Q: A lysine at the tip of a hairpin loop marks this site, the one that carries the lipoyl group in glycine cleavage system H proteins. The target is the H protein from Panagrolaimomorpha: MFGTRAFMLLPISSKIVRINLINSYFQTARNCSTGRFYTKKHEWVMIKNEVGTVGISDYAQESLGDIVYVELPEIGGEVEKGDSVGTIESVKAASDVYTPLSGKIHEINENLADEPNIINKSPYEKGWLFKIVLSNSEELKDLMNEDAYQKFKQEEGDH

The starting design is an 84-residue minibinder: SEIKRQIVELYRATRAAAEPGQEAEIQAAEAAIEAKYGKEKGKKKVFDAKKAIKKKFREQRRKKFFPLLEAFLKEVRRRYGLHQ

Modelled complex:
Amino acid sequence: MFGTRAFMLLPISSKIVRINLINSYFQTARNCSTGRFYTKKHEWVMIKNEVGTVGISDYAQESLGDIVYVELPEIGGEVEKGDSVGTIESVKAASDVYTPLSGKIHEINENLADEPNIINKSPYEKGWLFKIVLSNSEELKDLMNEDAYQKFKQEEGDH
Amino acid sequence: SEIKRQIVELYRATRAAAEPGQEAEIQAAEAAIEAKYGKEKGKKKVFDAKKAIKKKFREQRRKKFFPLLEAFLKEVRRRYGLHQ
């Protein structure tokens, strides 16, 4: 079913769209941009080659205020989707970080030890928290894409 | 930005003061749980205990931090004549 120029052997347009939807979806996402997927707890993940880079959204860092400390997971640790794997502490509040996906912690952002406020200034670029090698790629379908996340934020209002 | 950096350093100092006690309590809880349940059955209990201990120490650390922050901000206002 895969691998035929992103098209199935039955070139009727509706059939090709259904059969090629998985391949086309992944191809389109890569070509347009490296899309972020989000949790309801305002973590984001961006996936490349089965490695997920995890951070918190711009909305989340703004809600927390000035971040003064970040606790990150241990490299090599195995975690399950939804586990509390770290903590972000600001002057105003402390919040748990929940892993969006199951896997093994591959890397942590060592720069956050000296400059935790990188998360405030660059939540999607320099302010990533950890990288995880995915153990269950099926879990990705439970996350929100950018459009769904923007609608989710709008409906939540004060949270 | 210099004031924010000093706040971060103040928070770090309060955390560093508590770190040895937190680590000791974690190691004790790990040992006790593993002795009672074994490593395999005790894994989740160890994970939960570590989380609870870290939360307790975080709360204690923040209680120490806020009076220090208040004193620091009062000194900043006195030095620069900001806000009465």
């Amino acid at each position: 079913m895969f691998g035929t120029r992103a098209f199935m052997l039955l070139p009727i347009s509706s059939k090709i769209v259904r059969i090629n939807l998985i391949n086309s979806y992944f191809q389109t996402a890569r070509n347009c941009s490296t899309g972020r997927f989000y949790t309801k707890k305002h973590e984001w993940v961006m996936i490349k080659n089965e490695v997920g880079t995890v951070g918190i959204s711009d909305y989340a860092q703004e809600s927390l205020g000035d971040i003064v400390y970040v606790e990150l997971p241990e490299i090599g640790g195995e975690v399950e989707k939804g586990d509390s794997v770290g903590t972000i502490e600001s002057v105003k509040a402390a919040s748990d970080v929940y892993t969006p996906l199951s896997g093994k912690i591959h890397e942590i952002n060592e720069n956050l030890a000296d400059e935790p406020n990188i998360i405030n200034k660059s939540p999607y670029e320099k302010g990533w928290l950890f990288k995880i090698v995915l153990s269950n790629s099926e879990e990705l379908k439970d996350l929100m894409n950018e459009d769904a996340y923007q609608k989710f934020k709008q409906e939540e209002g004060d949270h | 930005s210099e004031i924010k950096r000093q706040i971060v350093e103040l928070y770090r100092a309060t955390r560093a003061a508590a770190e040895p006690g937190q680590e000791a309590e974690i190691q004790a809880a790990e040992a006790a749980i593993e002795a009672k349940y074994g490593k395999e059955k005790g894994k989740k209990k160890v994970f939960d205990a570590k989380k609870a201990i870290k939360k307790k120490f975080r709360e204690q650390r923040r209680k120490k931090f806020f009076p220090l922050l208040e004193a620091f901000l009062k000194e900043v206002r006195r030095r620069y004549g900001l806000h009465q």

How do they meet?

A: Two binder helices lie against target strands and loops rich in acidic residues. All structures and outcomes here are model predictions, not experimental measurements.

Q: With the start as the reference, the first trial makes V8->A and K54->Y. In binder helix 1, V8 rests on target V68 and P116; in helix 2, K54 pairs with target E71. What happens?

A: The variant is inferior by the score and has no reliable pose. Lost nonpolar bulk or the missing charge could be responsible.

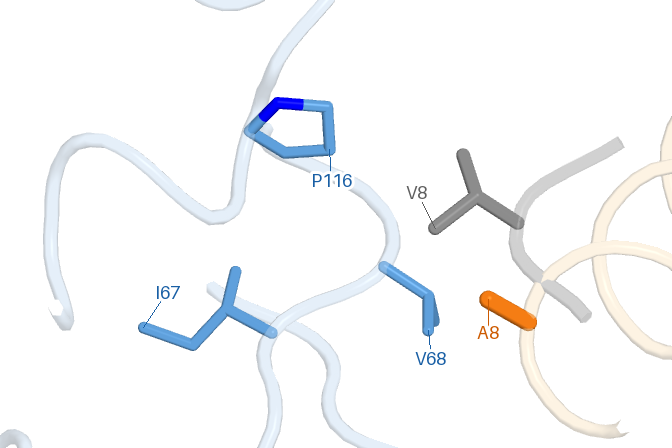
V8->A near target I67, V68 and P116, with the old side chain gray, the new one orange and target residues blue. These views use one predicted model apiece and draw its polar contacts as dashes; the description keeps to bonds found in a majority of the models.

Q: What about R58->H with R61->K? In helix 2, R58 hydrogen-bonds to target T87 and lies against E89 and A94, while R61 forms a salt bridge with target E89.

A: These substitutions are predicted to destabilize the complex. The binder's placement is uncertain, but shorter side chains may miss partners that arginine reaches.

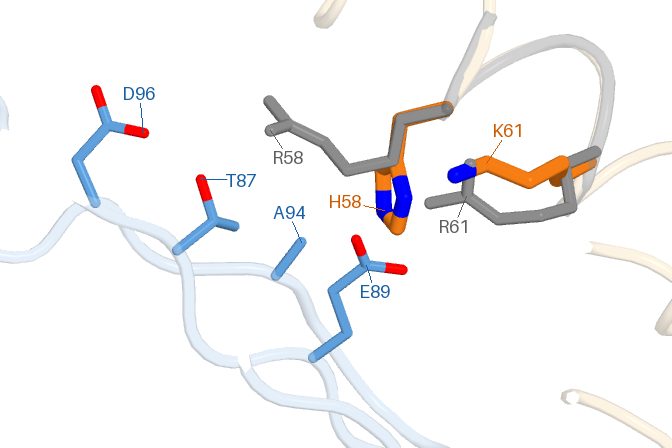
R58->H and R61->K, overlaid on the reference pose, near target T87, E89 and A94.

Q: And R12->L with L68->K? Binder R12 hydrogen-bonds to the target backbone at A113 and D114; binder L68 has no lasting contact.

A: The score is about unchanged, so the reference stays. Binder L12 grazes target V68 and Y69, and K68 finds no partner. Those backbone bonds seem dispensable.

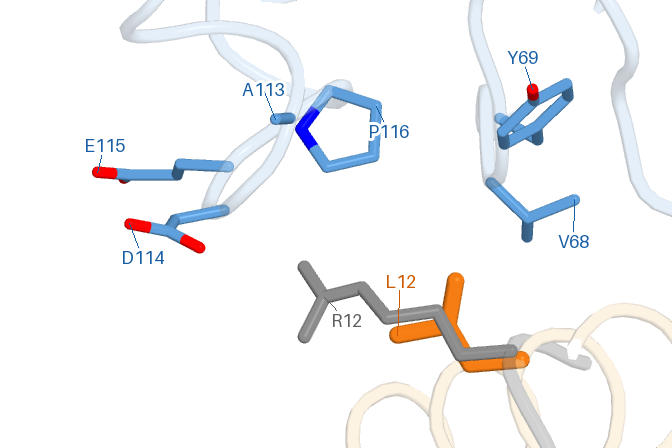
R12->L near target V68, Y69, A113 and D114.

Q: Binder R15, in helix 1, hydrogen-bonds to target Y69, and R58 to target T87. How does R15->M with R58->P fare?

A: By the score it is inferior, with no dependable pose. Both substitutions remove a charge, and proline may also distort helix 2.

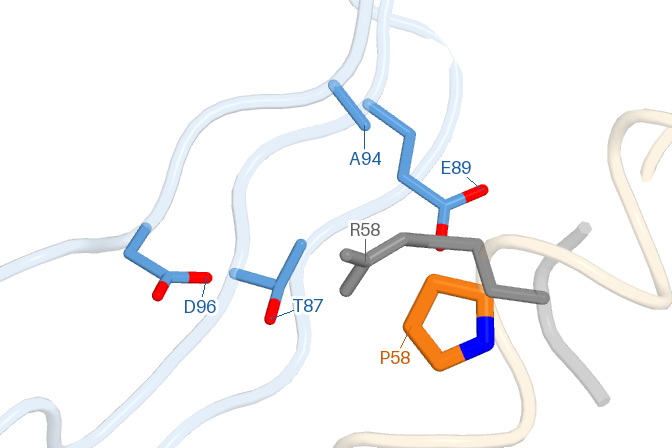
R58->P near target T87, E89, A94 and D96.

Q: What of V8->E with K51->I? V8 sits against target V68 and P116, while K51 only brushes target S84 and D96.

A: The pair scores about level and is not kept. Binder E8 still meets V68, and I51 skims S84. Binder F47 gains target V79 while R12 loses its backbone bonds, so small changes may cancel.

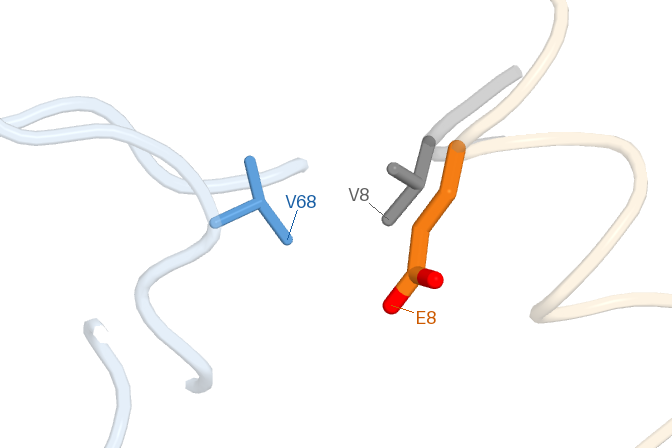
V8->E beside target V68, with the old binder overlaid on the new pose.

Q: Take R15->I with R62->V. R15 touches target Y69, and R62 in helix 2 hydrogen-bonds to the target loop backbone at S90 and V91.

A: The prediction is a destabilized complex, of uncertain geometry. Neither new side chain can hydrogen-bond, and their beta-branching may suit the helices less well.

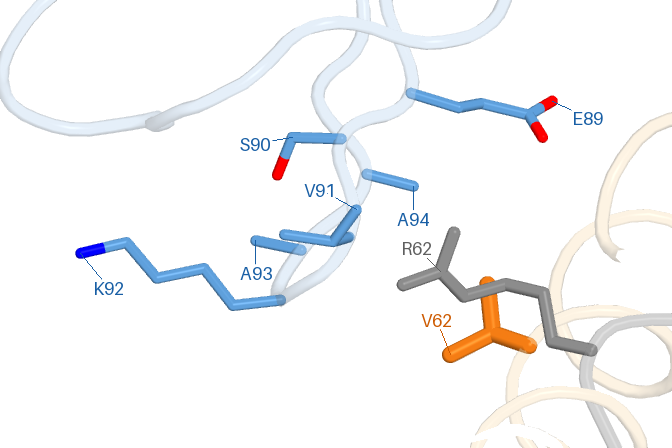
R62->V beside target residues E89 through A94.

Q: How about Y11->K with R58->H? In helix 1, Y11 lies on target V68 and Y69 and hydrogen-bonds to E89; R58 meets target T87, E89 and A94.

A: This variant is far inferior by the score and cannot be placed reliably. The drop exceeds that of the earlier trial containing R58->H, hinting that the ring at binder position 11 matters.

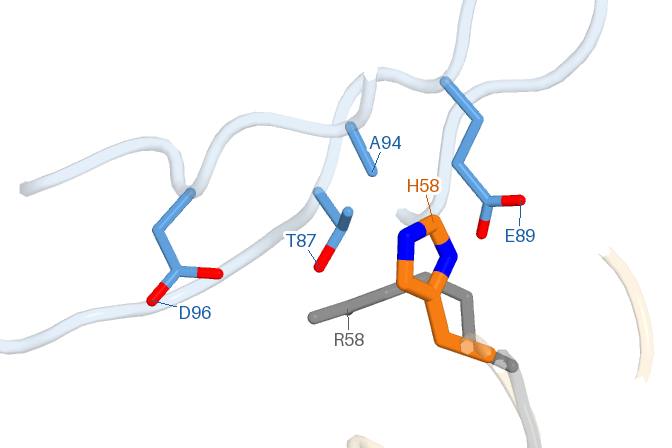
R58->H, overlaid on the reference pose, near target T87, E89 and A94.

Q: And R15->W with R58->N, replacing the arginines that bond to target Y69 and T87?

A: They are predicted to destabilize the complex, and no clear pose emerges. Every replacement of binder R58 accompanies a decline, suggesting its reach and charge are useful, though it never changes alone.

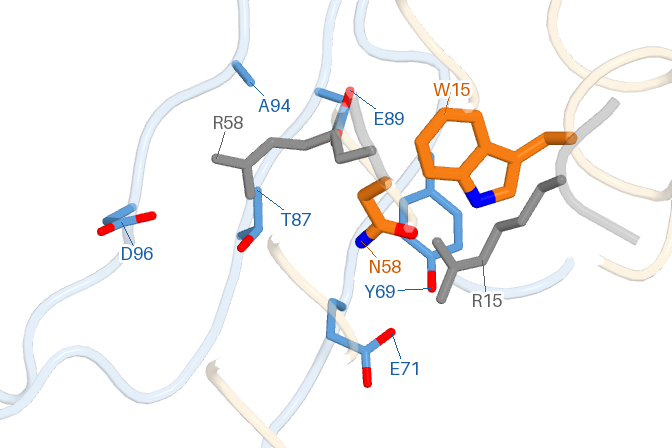
R58->N and R15->W near target Y69, E71, T87 and E89.

Q: Binder Y11 and R15 both touch target Y69, and Y11 also meets target V68 and E89. What does Y11->H with R15->Q do?

A: It leaves the score much the same, and the reference stands. The pose shifts, yet binder H11 retains V68, Y69 and the bond to E89, while Q15 rests on Y69. As a polar ring, histidine plausibly covers much of tyrosine's role.

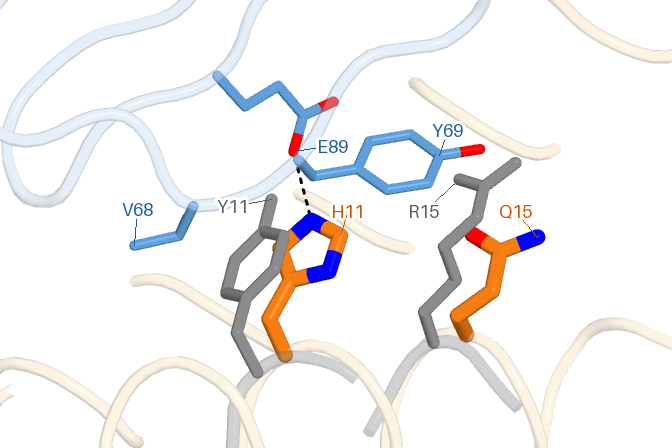
Y11->H and R15->Q near target V68, Y69 and E89.

Q: What follows from V8->N with R15->H, where valine meets target V68 and P116 and arginine bonds to target Y69?

A: Predicted stability hardly moves, and neither is retained. Binder N8 touches V68 and hydrogen-bonds to target D66, while H15 stays against Y69. The new bond may offset those lost at binder positions 12 and 15.

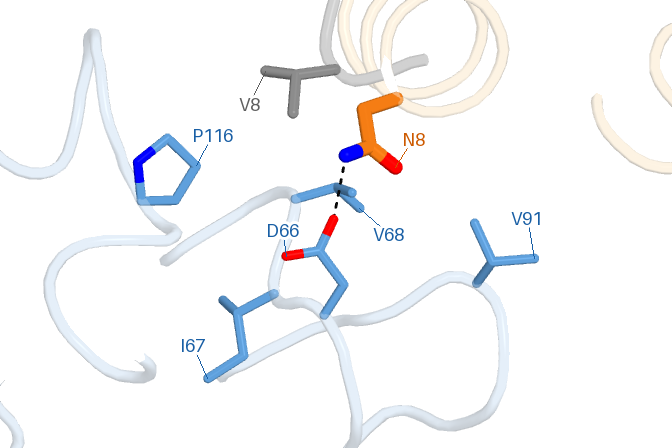
V8->N near target D66, V68 and P116.

Q: Consider K44->R with R62->Y, both in helix 2. K44 has no regular partner, and R62 bonds to the target backbone at S90 and V91.

A: This design is superior by the score and becomes the reference. Binder R44 forms salt bridges with target E80 and D83. Binder Y62 hydrogen-bonds to the target backbone at S90 and A93 and lies over A93 and A94. Arginine's broad charged group probably suits the paired acids, and the small alanines leave room for a ring; either substitution could supply the gain.

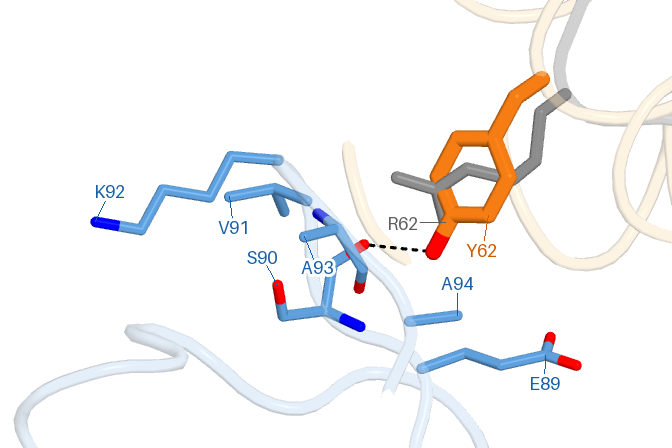
R62->Y near target S90, V91, A93 and A94.

Q: From there, what about K51->N with K55->R? Binder K51 now leans on target S84, while K55 lacks a consistent contact.

A: Together they are predicted to stabilize the complex, and both carry forward. N51 hydrogen-bonds to the backbone of target S84, R55 pairs with target D96, and binder R15 gains a salt bridge to target E71. Better matching of the acidic surface is a likely reason.

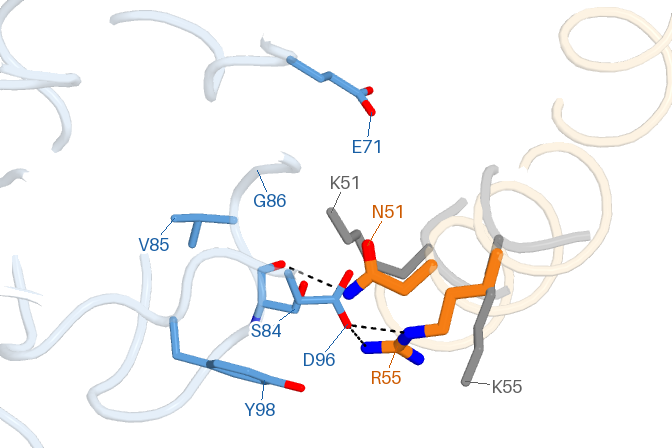
K55->R and K51->N near target E71, S84 and D96.

Q: And R15->V with R44->G? R15 now engages target Y69, E71 and E89, and R44 bridges target E80 and D83.

A: The result is inferior by the score. Binder V15 keeps only Y69, G44 has no partner, and N51 loses its bond to target S84. The missing salt bridges may explain it, as may glycine's weak helix preference.

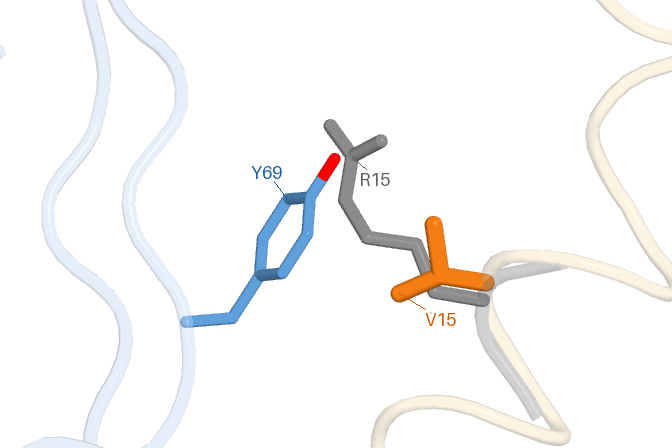
R15->V beside target Y69, with the old binder overlaid on the new pose.

Q: Early in helix 1, K4 forms a salt bridge with target D66, and I7 just reaches target V91. How does K4->G with I7->Y compare?

A: It is predicted to destabilize the complex greatly. Binder Y7 hydrogen-bonds to D66 and meets target V68, but G4 loses contact, and R15 gives up target E71. Lost charge pairing, a looser helix or the bulkier ring could each contribute.

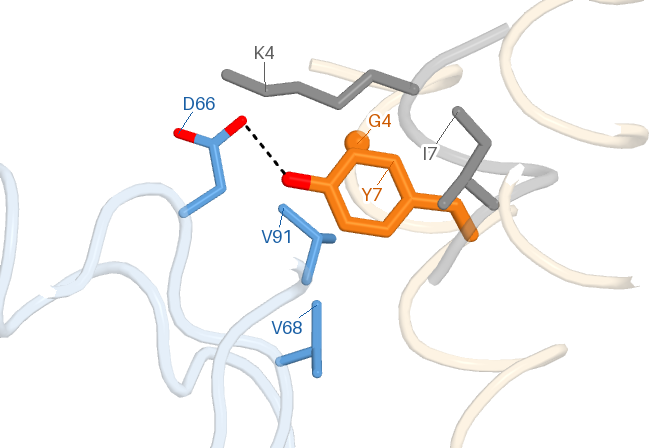
I7->Y and K4->G near target D66, V68 and V91.

Q: What about R12->L with R61->Y? R12 now bonds to the target backbone at V68 and A113, and R61 pairs with target E89.

A: By the score this pair is superior, giving a new reference. L12 settles against target Y69, while Y61 lies along target E89 and hydrogen-bonds to it. Added packing may be the benefit. R12->L appears earlier in a neutral pair, which points toward Y61, but the differing backgrounds prevent firm credit.

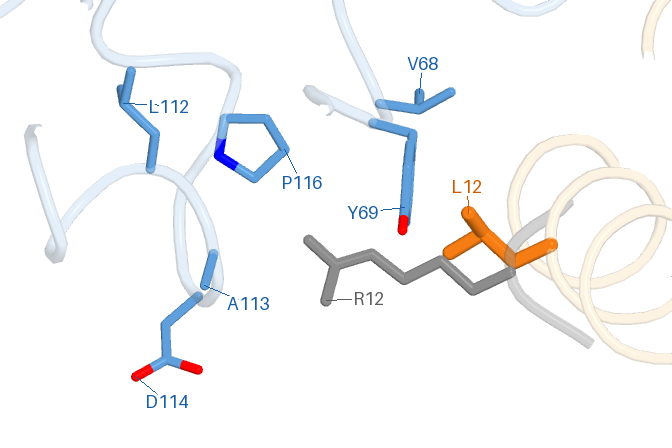
R12->L near target V68, Y69, A113 and D114.

Q: Suppose I7->Y comes with Y11->A. I7 touches target V91; Y11 covers target V68 and V91 and bonds to E89.

A: A large destabilization is predicted. The pose shifts, and binder A11 makes no lasting contact. Y7 reaches target V68, V91 and the S90 backbone, while binder Y62 loses its bond to S90 and its packing against A93. A ring one turn away apparently cannot replace Y11, and may itself be disruptive.

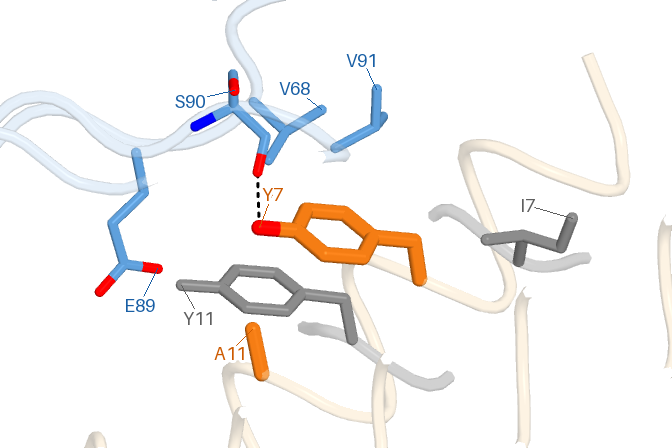
I7->Y and Y11->A near target V68, E89, S90 and V91.

Q: And V8->H with F66->Y? Binder V8 rests on target V68, and binder F66 on target K92, the hairpin lysine.

A: The variant roughly ties with the reference, which stays. H8 keeps V68, and Y66 hydrogen-bonds to the K92 backbone. That bond brings no evident gain, perhaps because it merely replaces one to water.

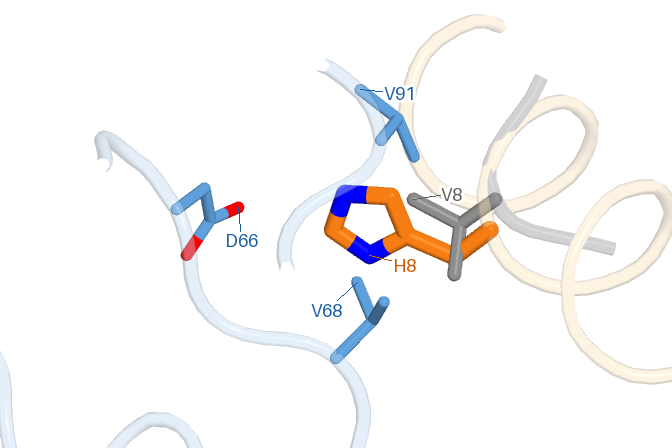
V8->H near target D66, V68 and V91.

Q: What happens with Y11->N and L12->V? Y11 engages target V68, V91 and E89, and L12 lies against target Y69.

A: The design is far inferior by the score. Binder N11 retains only V68, V12 loses contact, and Y62 gives up part of its hold on the target loop. Both new side chains seem too short, and the size of the drop matches the other trials that remove the ring at position 11.

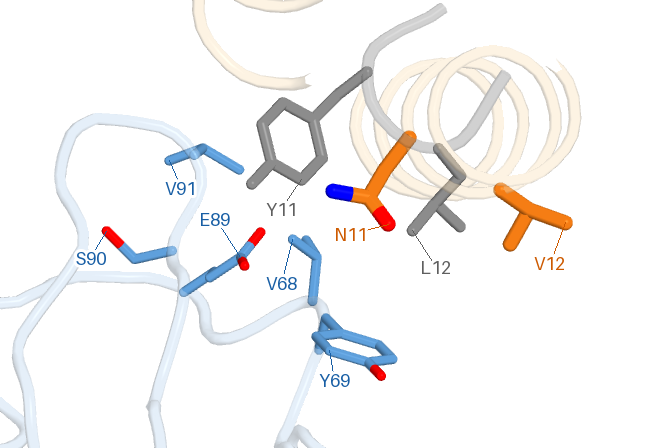
Y11->N and L12->V near target V68, Y69, E89 and V91.

Q: Which design is best overall?

A: The one carrying R12->L, K44->R, K51->N, K55->R, R61->Y and R62->Y. It is far superior to the start by the score, and its interface is confidently predicted: SEIKRQIVELYLATRAAAEPGQEAEIQAAEAAIEAKYGKEKGKRKVFDAKNAIKRKFREQYYKKFFPLLEAFLKEVRRRYGLHQ

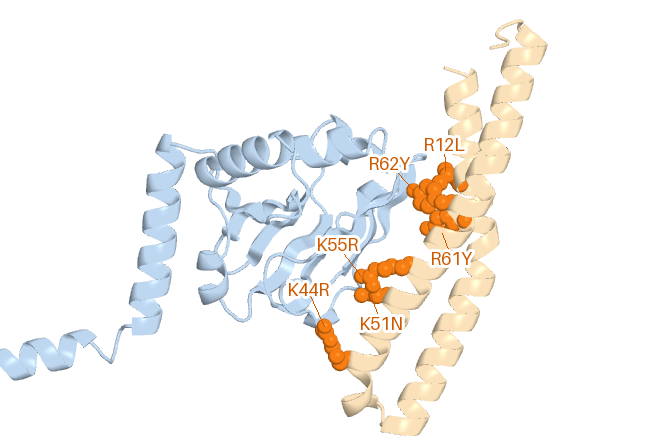
The whole final complex, with the target pale blue, the binder pale orange and side chains that differ from the start as orange spheres.

Q: So what does this target want from a binder?

A: The predictions favor long, positive side chains facing its acids: binder K4 at target D66, R15 at E89, R44 at E80 and D83, K54 at E71, and R55 and R58 at D96. Binder R58 also bonds to target T87, and N51 to the target backbone at S84.

They also favor rings that can hydrogen-bond. Binder Y11 covers target V68 and V91 while bonding to E89, Y61 meets that same glutamate, and Y62 fits the target loop at S90, A93 and A94. Nonpolar contacts surround these, with binder I7 and F65 on target V91 and binder L12 on target Y69. Binder position 8 accepts several polar residues, and position 15 tolerates glutamine or histidine in the starting background.

Because the substitutions come in pairs, individual blame is tentative. Still, the predictions argue against removing the ring at binder position 11, replacing R58, putting tyrosine at position 7, or trading charged helix contacts for glycine or proline.